Client: The target is a DUF3331 domain-containing protein from Paraburkholderia fungorum.

Target sequence: MGERFDVRVYVIDRPTQSTATVVWRDSMRCSYGDQVWHASRARTAGVCAMSGRAIRPGDAIYKPRPCRPAPLNAGAMILRGVVHAAVEE

Starting antibody Fv, with each chain numbered sequentially: VH: QVQLQESGPGLVAPSQSLSITCTVSGFSLTSNSINWVRQPPGKGLEWLGMIFKDGDSEYNSALKSRLSISKDNSKSQVFLKMNSLHTDDTARYYCARDDRDNPWYWGQGTTLTVSS VL: DIVLTQSPASLSASVGETVTITCRASGNINGYLAWYQQKQGKSPQLLVYSASTLADGVPSRFSGSGSGTQYSLKINSLQPEDFGSYYCQHLYDFPFTFGGGTKLEIK

In silico complex, binder last:
């Protein structure tokens, strides 16, 4: 059904106050089981990968930690409030 | 009710510095960002920069070397400072509330004339 | 920096006509575009945001469309109060640049 593939995204934990461990499953492109994401500020507008909420330049977000080679989801963002809510339980 | 009021010196000589104050009410600077925009007489709009909720700032790169934005949350004031003024800096200066859930809400603006 | 090119720079039209103003971006702005109306001596007033969402209180004769690098503001059945200047602005990345403006004169 449909021509799109879902990206499944969820937060495993927050090892530090500025990092999060994220699972990213995109059946067409890439799959990361415990990718490190770090707190940052959005540079571009976009959509939160977990909540679907709008992200505006300047919003507090988490994004994949830069590495070499760059991850295929390097441009992905999750709102900070969404990350924090996901593991406060 | 949301309100933004710009106030400044009106007239300044070239090479001197400018300070314009945006006084806000009806919302908190800890929950909202403020943008600055100017408009020379009879010309278009130019984005100058903004200050985020946490006090960090972003600037138009063309003006970054002479421009500073700061705020005082307790006084509900945002400050635009610009050094080394030129006659080309003559414009109406606006502040605008930027809330992630709402469109920009603009002040009425204040006119700056840079002239000897 | 993303440059927004508005056309036309000025436009004359009669009450009751339909007009279209265009805004072309030098790079993809993914629909993060707003349209403003500015009456002489006043601050800009939001008409449309996110390319096509009408702001509260804006008459339905205004509509926005477009994607990628090409955007338009359409005004159906012009009214006398629609004269003034119109600006597009993108909010995709910094700086938040504006188009050069379109002056609409009603005849």

Consultant: All the structures and binding outcomes we discuss are computed by a model, and none is measured.

Client: Take arginine in place of light Phe94. Is predicted binding increased, decreased or unchanged?

Consultant: Greatly decreased. Phe94, in CDR-L3, rests against the target's Pro57, and the mutant has no reliable docked arrangement. An aromatic face suits a proline ring, and a flexible, charged side chain is probably a poor substitute.

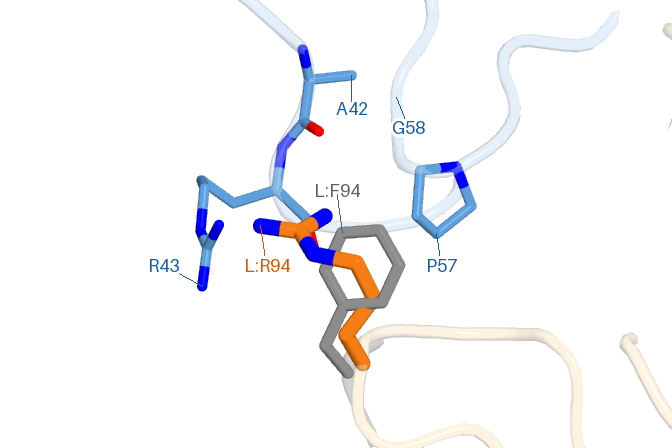
Arginine in place of light Phe94, overlaid on the parent's pose near target Arg43, Pro57 and Gly58, with the old side chain gray, the new one orange and target residues blue. Each close-up shows one of several predicted models, with close polar atoms joined by dashes; the description keeps to bonds found in a majority of the models.

Client: Would arginine in place of light Tyr92, together with threonine in place of light Asp93, tighten or loosen the grip?

Consultant: Tighten it, the model predicts. Arg92 keeps the tyrosine's packing on target Thr44 and its main-chain hydrogen bond with Ala45, and adds a bond to the Ala45 backbone. Asp93 only leans on Thr44, whereas Thr93 also hydrogen-bonds to it and to the backbone of target Arg43. Light Phe94 gains contact with Arg43 too. This mutant alone cannot apportion the credit, and both mutations enter the parent sequence.

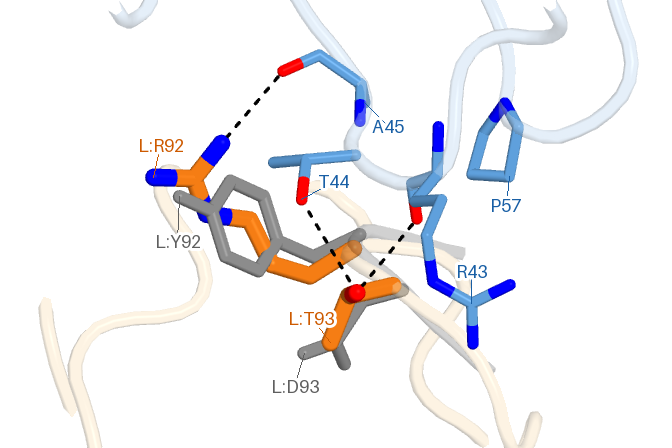
Arginine in place of light Tyr92 and threonine in place of light Asp93, beside target Arg43, Thr44 and Ala45.

Client: What is expected of isoleucine in place of light Thr93?

Consultant: Decline. Isoleucine still touches target Thr44 but loses the hydrogen bonds to it and to Arg43. Light Arg92 and Phe94 also lose their packing on those residues. Isoleucine branches like threonine, so the missing hydroxyl is the likely cause. Thr93 stays.

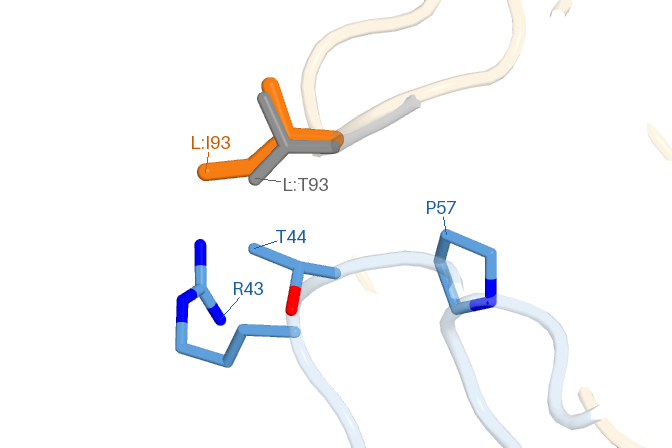
Isoleucine in place of light Thr93, with target Arg43, Thr44 and Pro57.

Client: Does threonine in place of light Asn30 favour binding or disfavour it?

Consultant: Neither, it seems, in the prediction. Asn30, in CDR-L1, has no lasting contact with the target, while threonine hydrogen-bonds to the backbone of target Met1. Chain ends are often mobile, which may be why this earns nothing. The parent sequence keeps Asn30.

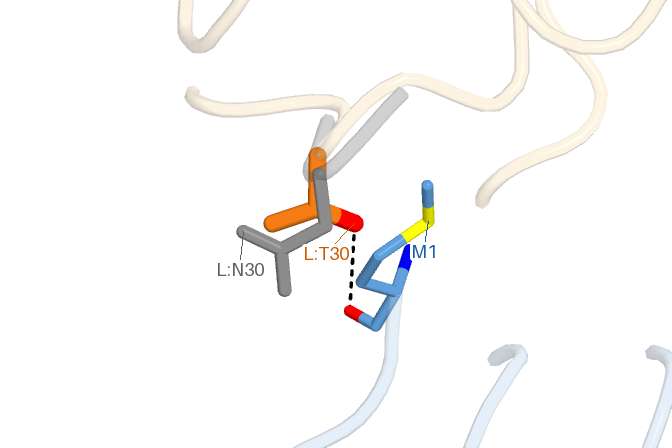
Threonine in place of light Asn30, next to target Met1.

Client: How would you classify the effect of lysine in place of heavy Arg100?

Consultant: Predicted binding is essentially unchanged. The arginine, in CDR-H3, forms a salt bridge with target Asp59 and a hydrogen bond to the Ala54 backbone, while lying near the like charge of Arg53. Lysine loses both bonds and remains near Arg53, so the contacts don't explain the tolerance. Arg100 is retained.

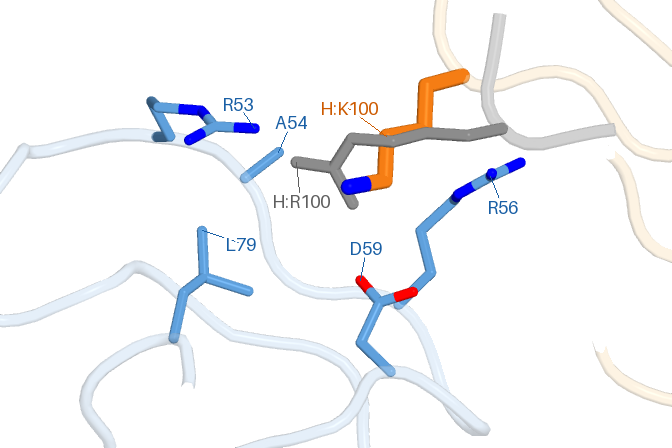
Lysine in place of heavy Arg100, among target Arg53, Ala54, Arg56 and Asp59.

Client: Would leucine in place of light Thr93 make the hold tighter or looser?

Consultant: Looser, by the prediction. Like isoleucine, leucine packs against target Thr44 without the hydrogen bonds to Thr44 and Arg43. Heavy Arg100 picks up contact with target Leu79, which evidently does not compensate. Two hydrophobic shapes now point to the value of the hydroxyl, and threonine stays.

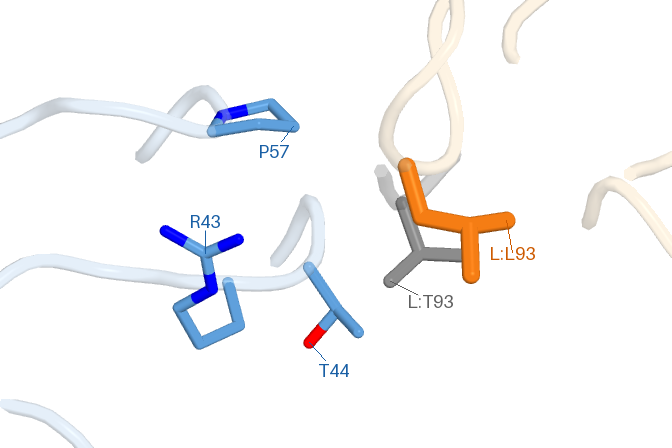
Leucine in place of light Thr93, with target Arg43, Thr44 and Pro57.

Client: Give me a verdict on tyrosine in place of light Arg92.

Consultant: Improvement, as modelled. Tyrosine gives up arginine's extra bond to the backbone of target Ala45, but keeps the main-chain bond and packs on Ala45 as well as Thr44. Elsewhere, heavy Arg100 settles against target Asp59, and heavy Asp98 loses its salt bridge with Arg56. The ring probably covers this patch better.

This becomes the parent sequence. With the original tyrosine restored, Thr93 is the only difference from the start, so it accounts for the gain.

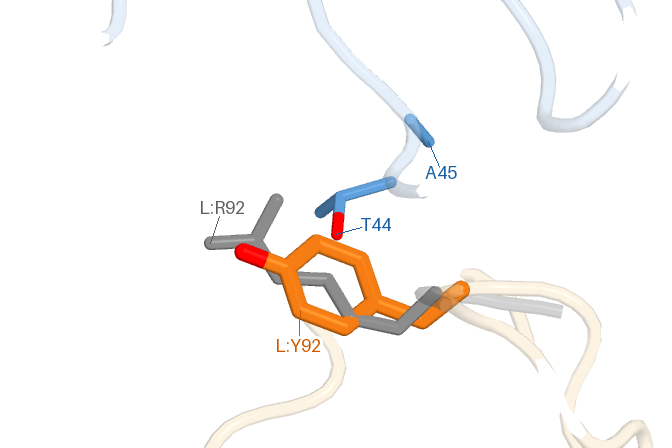
Tyrosine in place of light Arg92, beside target Thr44 and Ala45.

Client: Is aspartate in place of light Leu91 favourable or unfavourable?

Consultant: Strongly unfavourable in the model. Leu91 only grazes target Pro57, yet the mutant yields no dependable bound pose. So little contact cannot explain that. Perhaps a short, negative side chain unsettles CDR-L3, whose next residues meet the target. Leu91 remains.

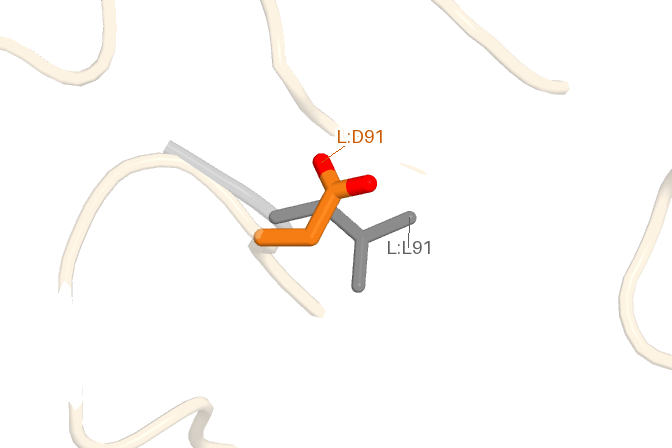
Aspartate in place of light Leu91, overlaid on the parent's pose, with no target residue near enough to draw.

Client: With tryptophan in place of heavy Arg100 and leucine in place of light Tyr92, does binding increase, decrease or hold steady?

Consultant: It is predicted to decrease sharply. Arg100 bonds with target Ala54, Arg56 and Asp59, whereas tryptophan merely brushes Arg53, Ala54 and Arg56. Leu92 keeps the Thr44 contact and the main-chain bond to Ala45, but no longer packs on Ala45. Light Thr93 loses its hold on Thr44, and light Phe94 its main-chain bond with target Arg43, although heavy Asp98 regains its salt bridge. Both chains lose contacts, so neither mutation can be singled out, and neither is kept.

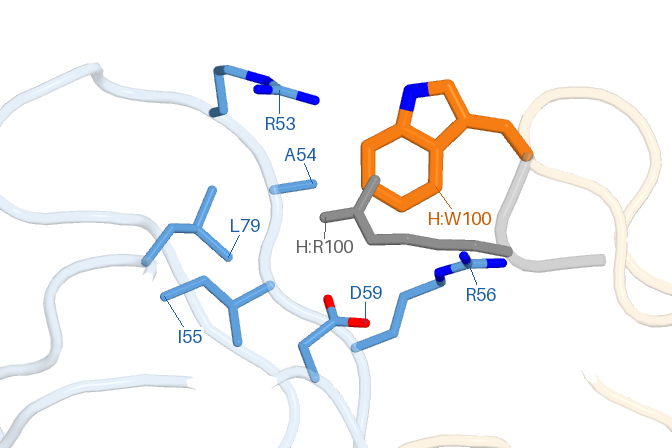
Tryptophan in place of heavy Arg100, among target Arg53, Ala54, Arg56 and Asp59.

Client: Would tryptophan in place of heavy Phe52 tighten or loosen the grip?

Consultant: Loosen it a great deal, the model says. Phe52, in CDR-H2, lies against target Arg41 and Gly58. Tryptophan keeps both contacts and adds a hydrogen bond to the Gly58 backbone, so the contacts don't account for the drop. The larger ring may fit poorly so close to the target's main chain. Phe52 stays.

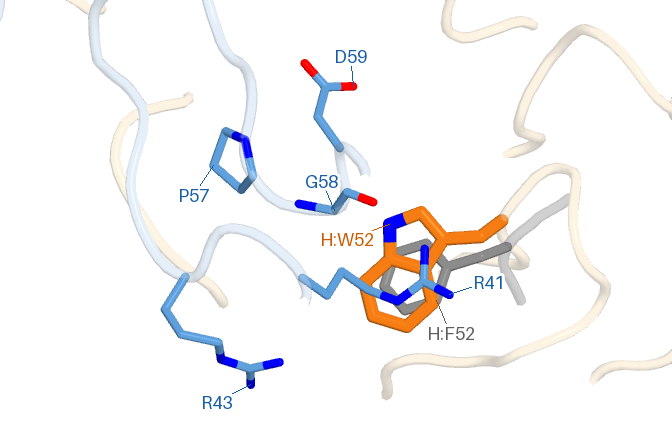
Tryptophan in place of heavy Phe52, near target Arg41, Pro57 and Gly58.

Client: What verdict describes tyrosine in place of heavy Asp99?

Consultant: Decline, as computed. Asp99 has no persistent target contact in the parent sequence, and tyrosine only skims target Arg56. Heavy Asp98 regains its salt bridge with Arg56, but heavy Arg100 stops packing on Asp59 and light Phe94 on Gly58. The aspartate may help shape CDR-H3 or complement the basic surface nearby, and it is retained.

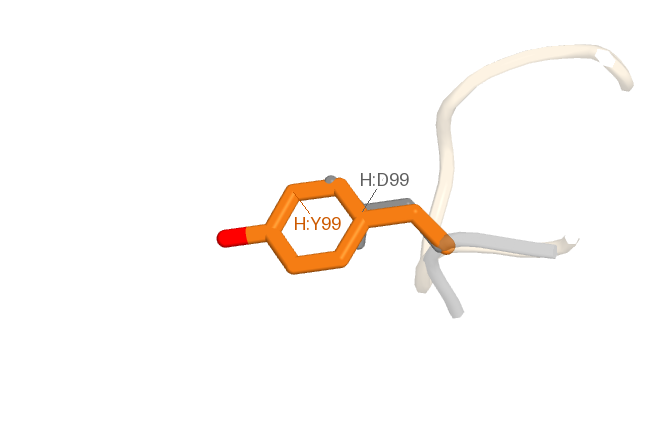
Tyrosine in place of heavy Asp99, with no target residue near enough to draw.

Client: Does tryptophan in place of light Phe94 favour binding or disfavour it?

Consultant: It is predicted to disfavour it heavily. Both rings pack on target Arg43, Pro57 and Gly58, but tryptophan loses the main-chain bond with Arg43. Light Thr93 also loses its bond to Thr44, and light Tyr92 its packing on Ala45. The heavy chain gains contacts with target Ala54 and Arg56 while shedding packing on Asp59. The extra bulk probably displaces CDR-L3. Taken with the arginine mutant, this suggests that both size and chemistry matter here, and Phe94 stays.

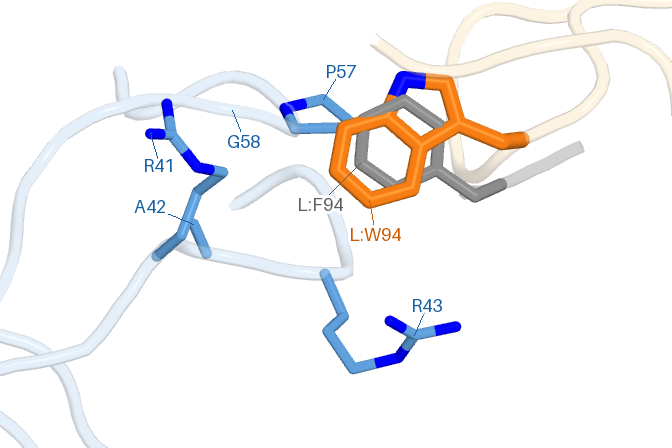
Tryptophan in place of light Phe94, with target Arg43, Pro57 and Gly58.

Client: Classify the effect of tryptophan in place of heavy Phe52 plus glutamine in place of heavy Asp54.

Consultant: Predicted binding is much decreased. Trp52 touches target Gly58 but no longer Arg41, and neutral glutamine forfeits Asp54's salt bridge with Arg41. Heavy Glu58 loses its bridge to target Arg43, and light Thr93 its bond to Thr44. Trp52 is already very costly alone, so the share due to Gln54 is unknown. The pair is dropped.

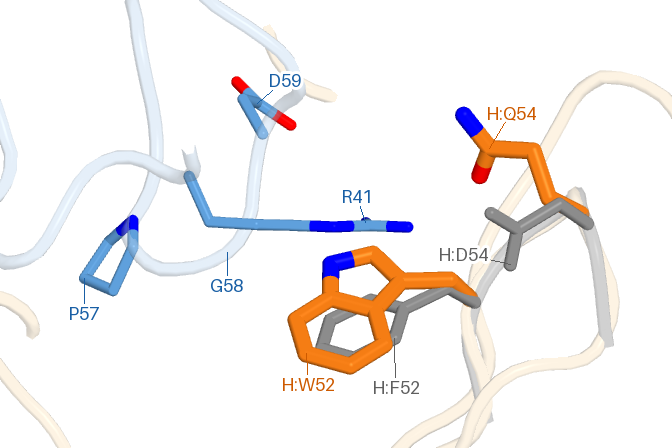
Tryptophan in place of heavy Phe52 and glutamine in place of heavy Asp54, with the parent overlaid on the new pose near target Arg41 and Gly58.

Client: Would glutamine in place of heavy Phe52, with asparagine in place of light Tyr92, tighten or loosen the hold?

Consultant: Loosen it considerably, according to the model. Gln52 keeps contact with target Gly58 but loses Arg41. Asn92 keeps the main-chain bond with Ala45 but packs on neither it nor Thr44. Heavy Asp98 again bridges to target Arg56, to no apparent benefit. Smaller amides probably cannot supply the surface of these rings, though their separate costs are unclear. Neither carries forward.

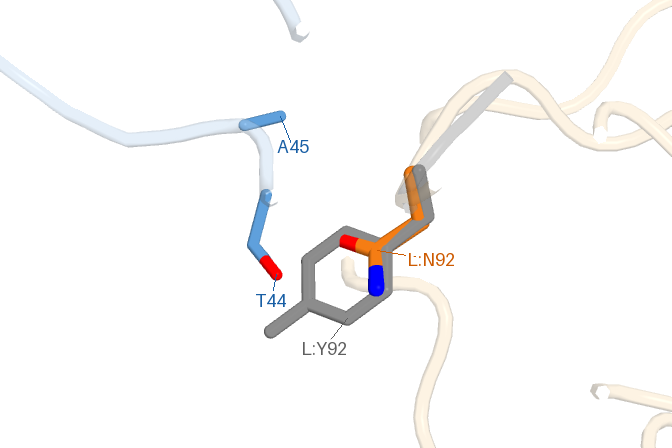
Asparagine in place of light Tyr92, beside target Thr44 and Ala45.

Client: What is the binding consequence of arginine in place of light Leu91?

Consultant: None, or close to it, in the prediction. Arginine grazes target Pro57 just as leucine does. The position therefore accepts a charge, and aspartate's trouble may lie in its shortness or its negative sign. The parent sequence keeps Leu91.

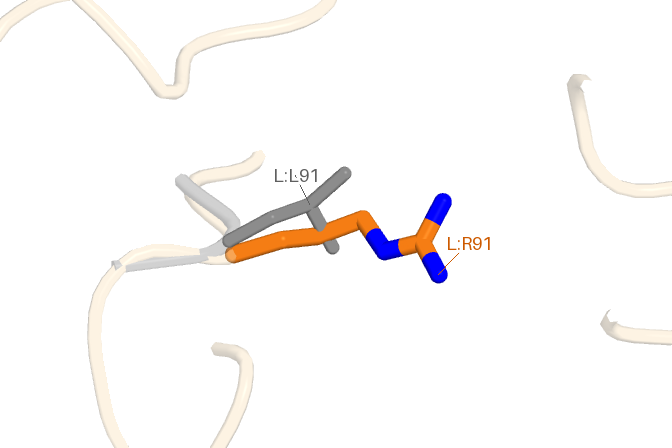
Arginine in place of light Leu91, with no target residue near enough to draw.

Client: Which design comes out best overall?

Consultant: The starting antibody with threonine in place of light Asp93. It is predicted to bind far better than the start, with moderate confidence in the modelled interface.

Final sequence: VH: QVQLQESGPGLVAPSQSLSITCTVSGFSLTSNSINWVRQPPGKGLEWLGMIFKDGDSEYNSALKSRLSISKDNSKSQVFLKMNSLHTDDTARYYCARDDRDNPWYWGQGTTLTVSS VL: DIVLTQSPASLSASVGETVTITCRASGNINGYLAWYQQKQGKSPQLLVYSASTLADGVPSRFSGSGSGTQYSLKINSLQPEDFGSYYCQHLYTFPFTFGGGTKLEIK

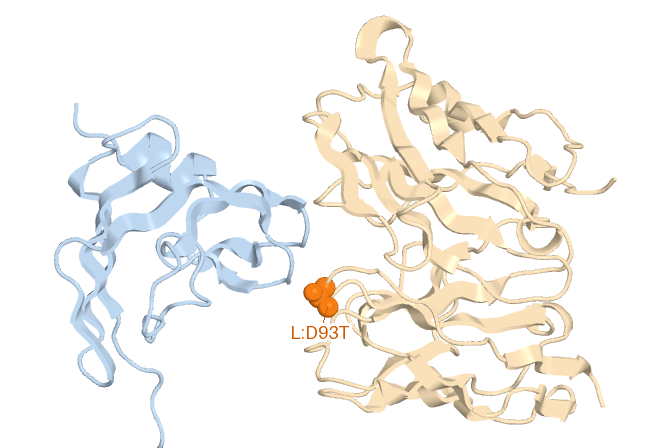
The final complex, with the target pale blue, the binder pale orange and the side chain that differs from the start as orange spheres.

Client: What does this target want from a binder?

Consultant: The predictions favour a close fit to two stretches of the target, Arg41 to Ala45 and Ala54 to Asp59. The clearest preference is threonine at light 93, hydrogen-bonding to target Thr44 and the Arg43 backbone. Around it they favour aromatic rings: light Tyr92 on Thr44 and Ala45, light Phe94 on Arg43, Pro57 and Gly58, and heavy Phe52 on Arg41 and Gly58. Light Tyr32 and Phe96 also cover Ala45 and Pro57, respectively, though neither is varied here.

In the model, heavy Asp54 and Asp56 pair with target Arg41, and heavy Glu58 with Arg43, but their individual worth is untested. Heavy 100 appears to suit a long, positive side chain, with arginine reaching target Asp59 and lysine doing about as well.

The predictions argue against tryptophan at heavy 52 or light 94, arginine at light 94, isoleucine or leucine at light 93, aspartate at light 91 and tyrosine at heavy 99. An added hydrogen bond or salt bridge is not enough by itself, and the favoured designs preserve both the aromatic packing and the bonds from CDR-L3 to target Arg43, Thr44 and Ala45.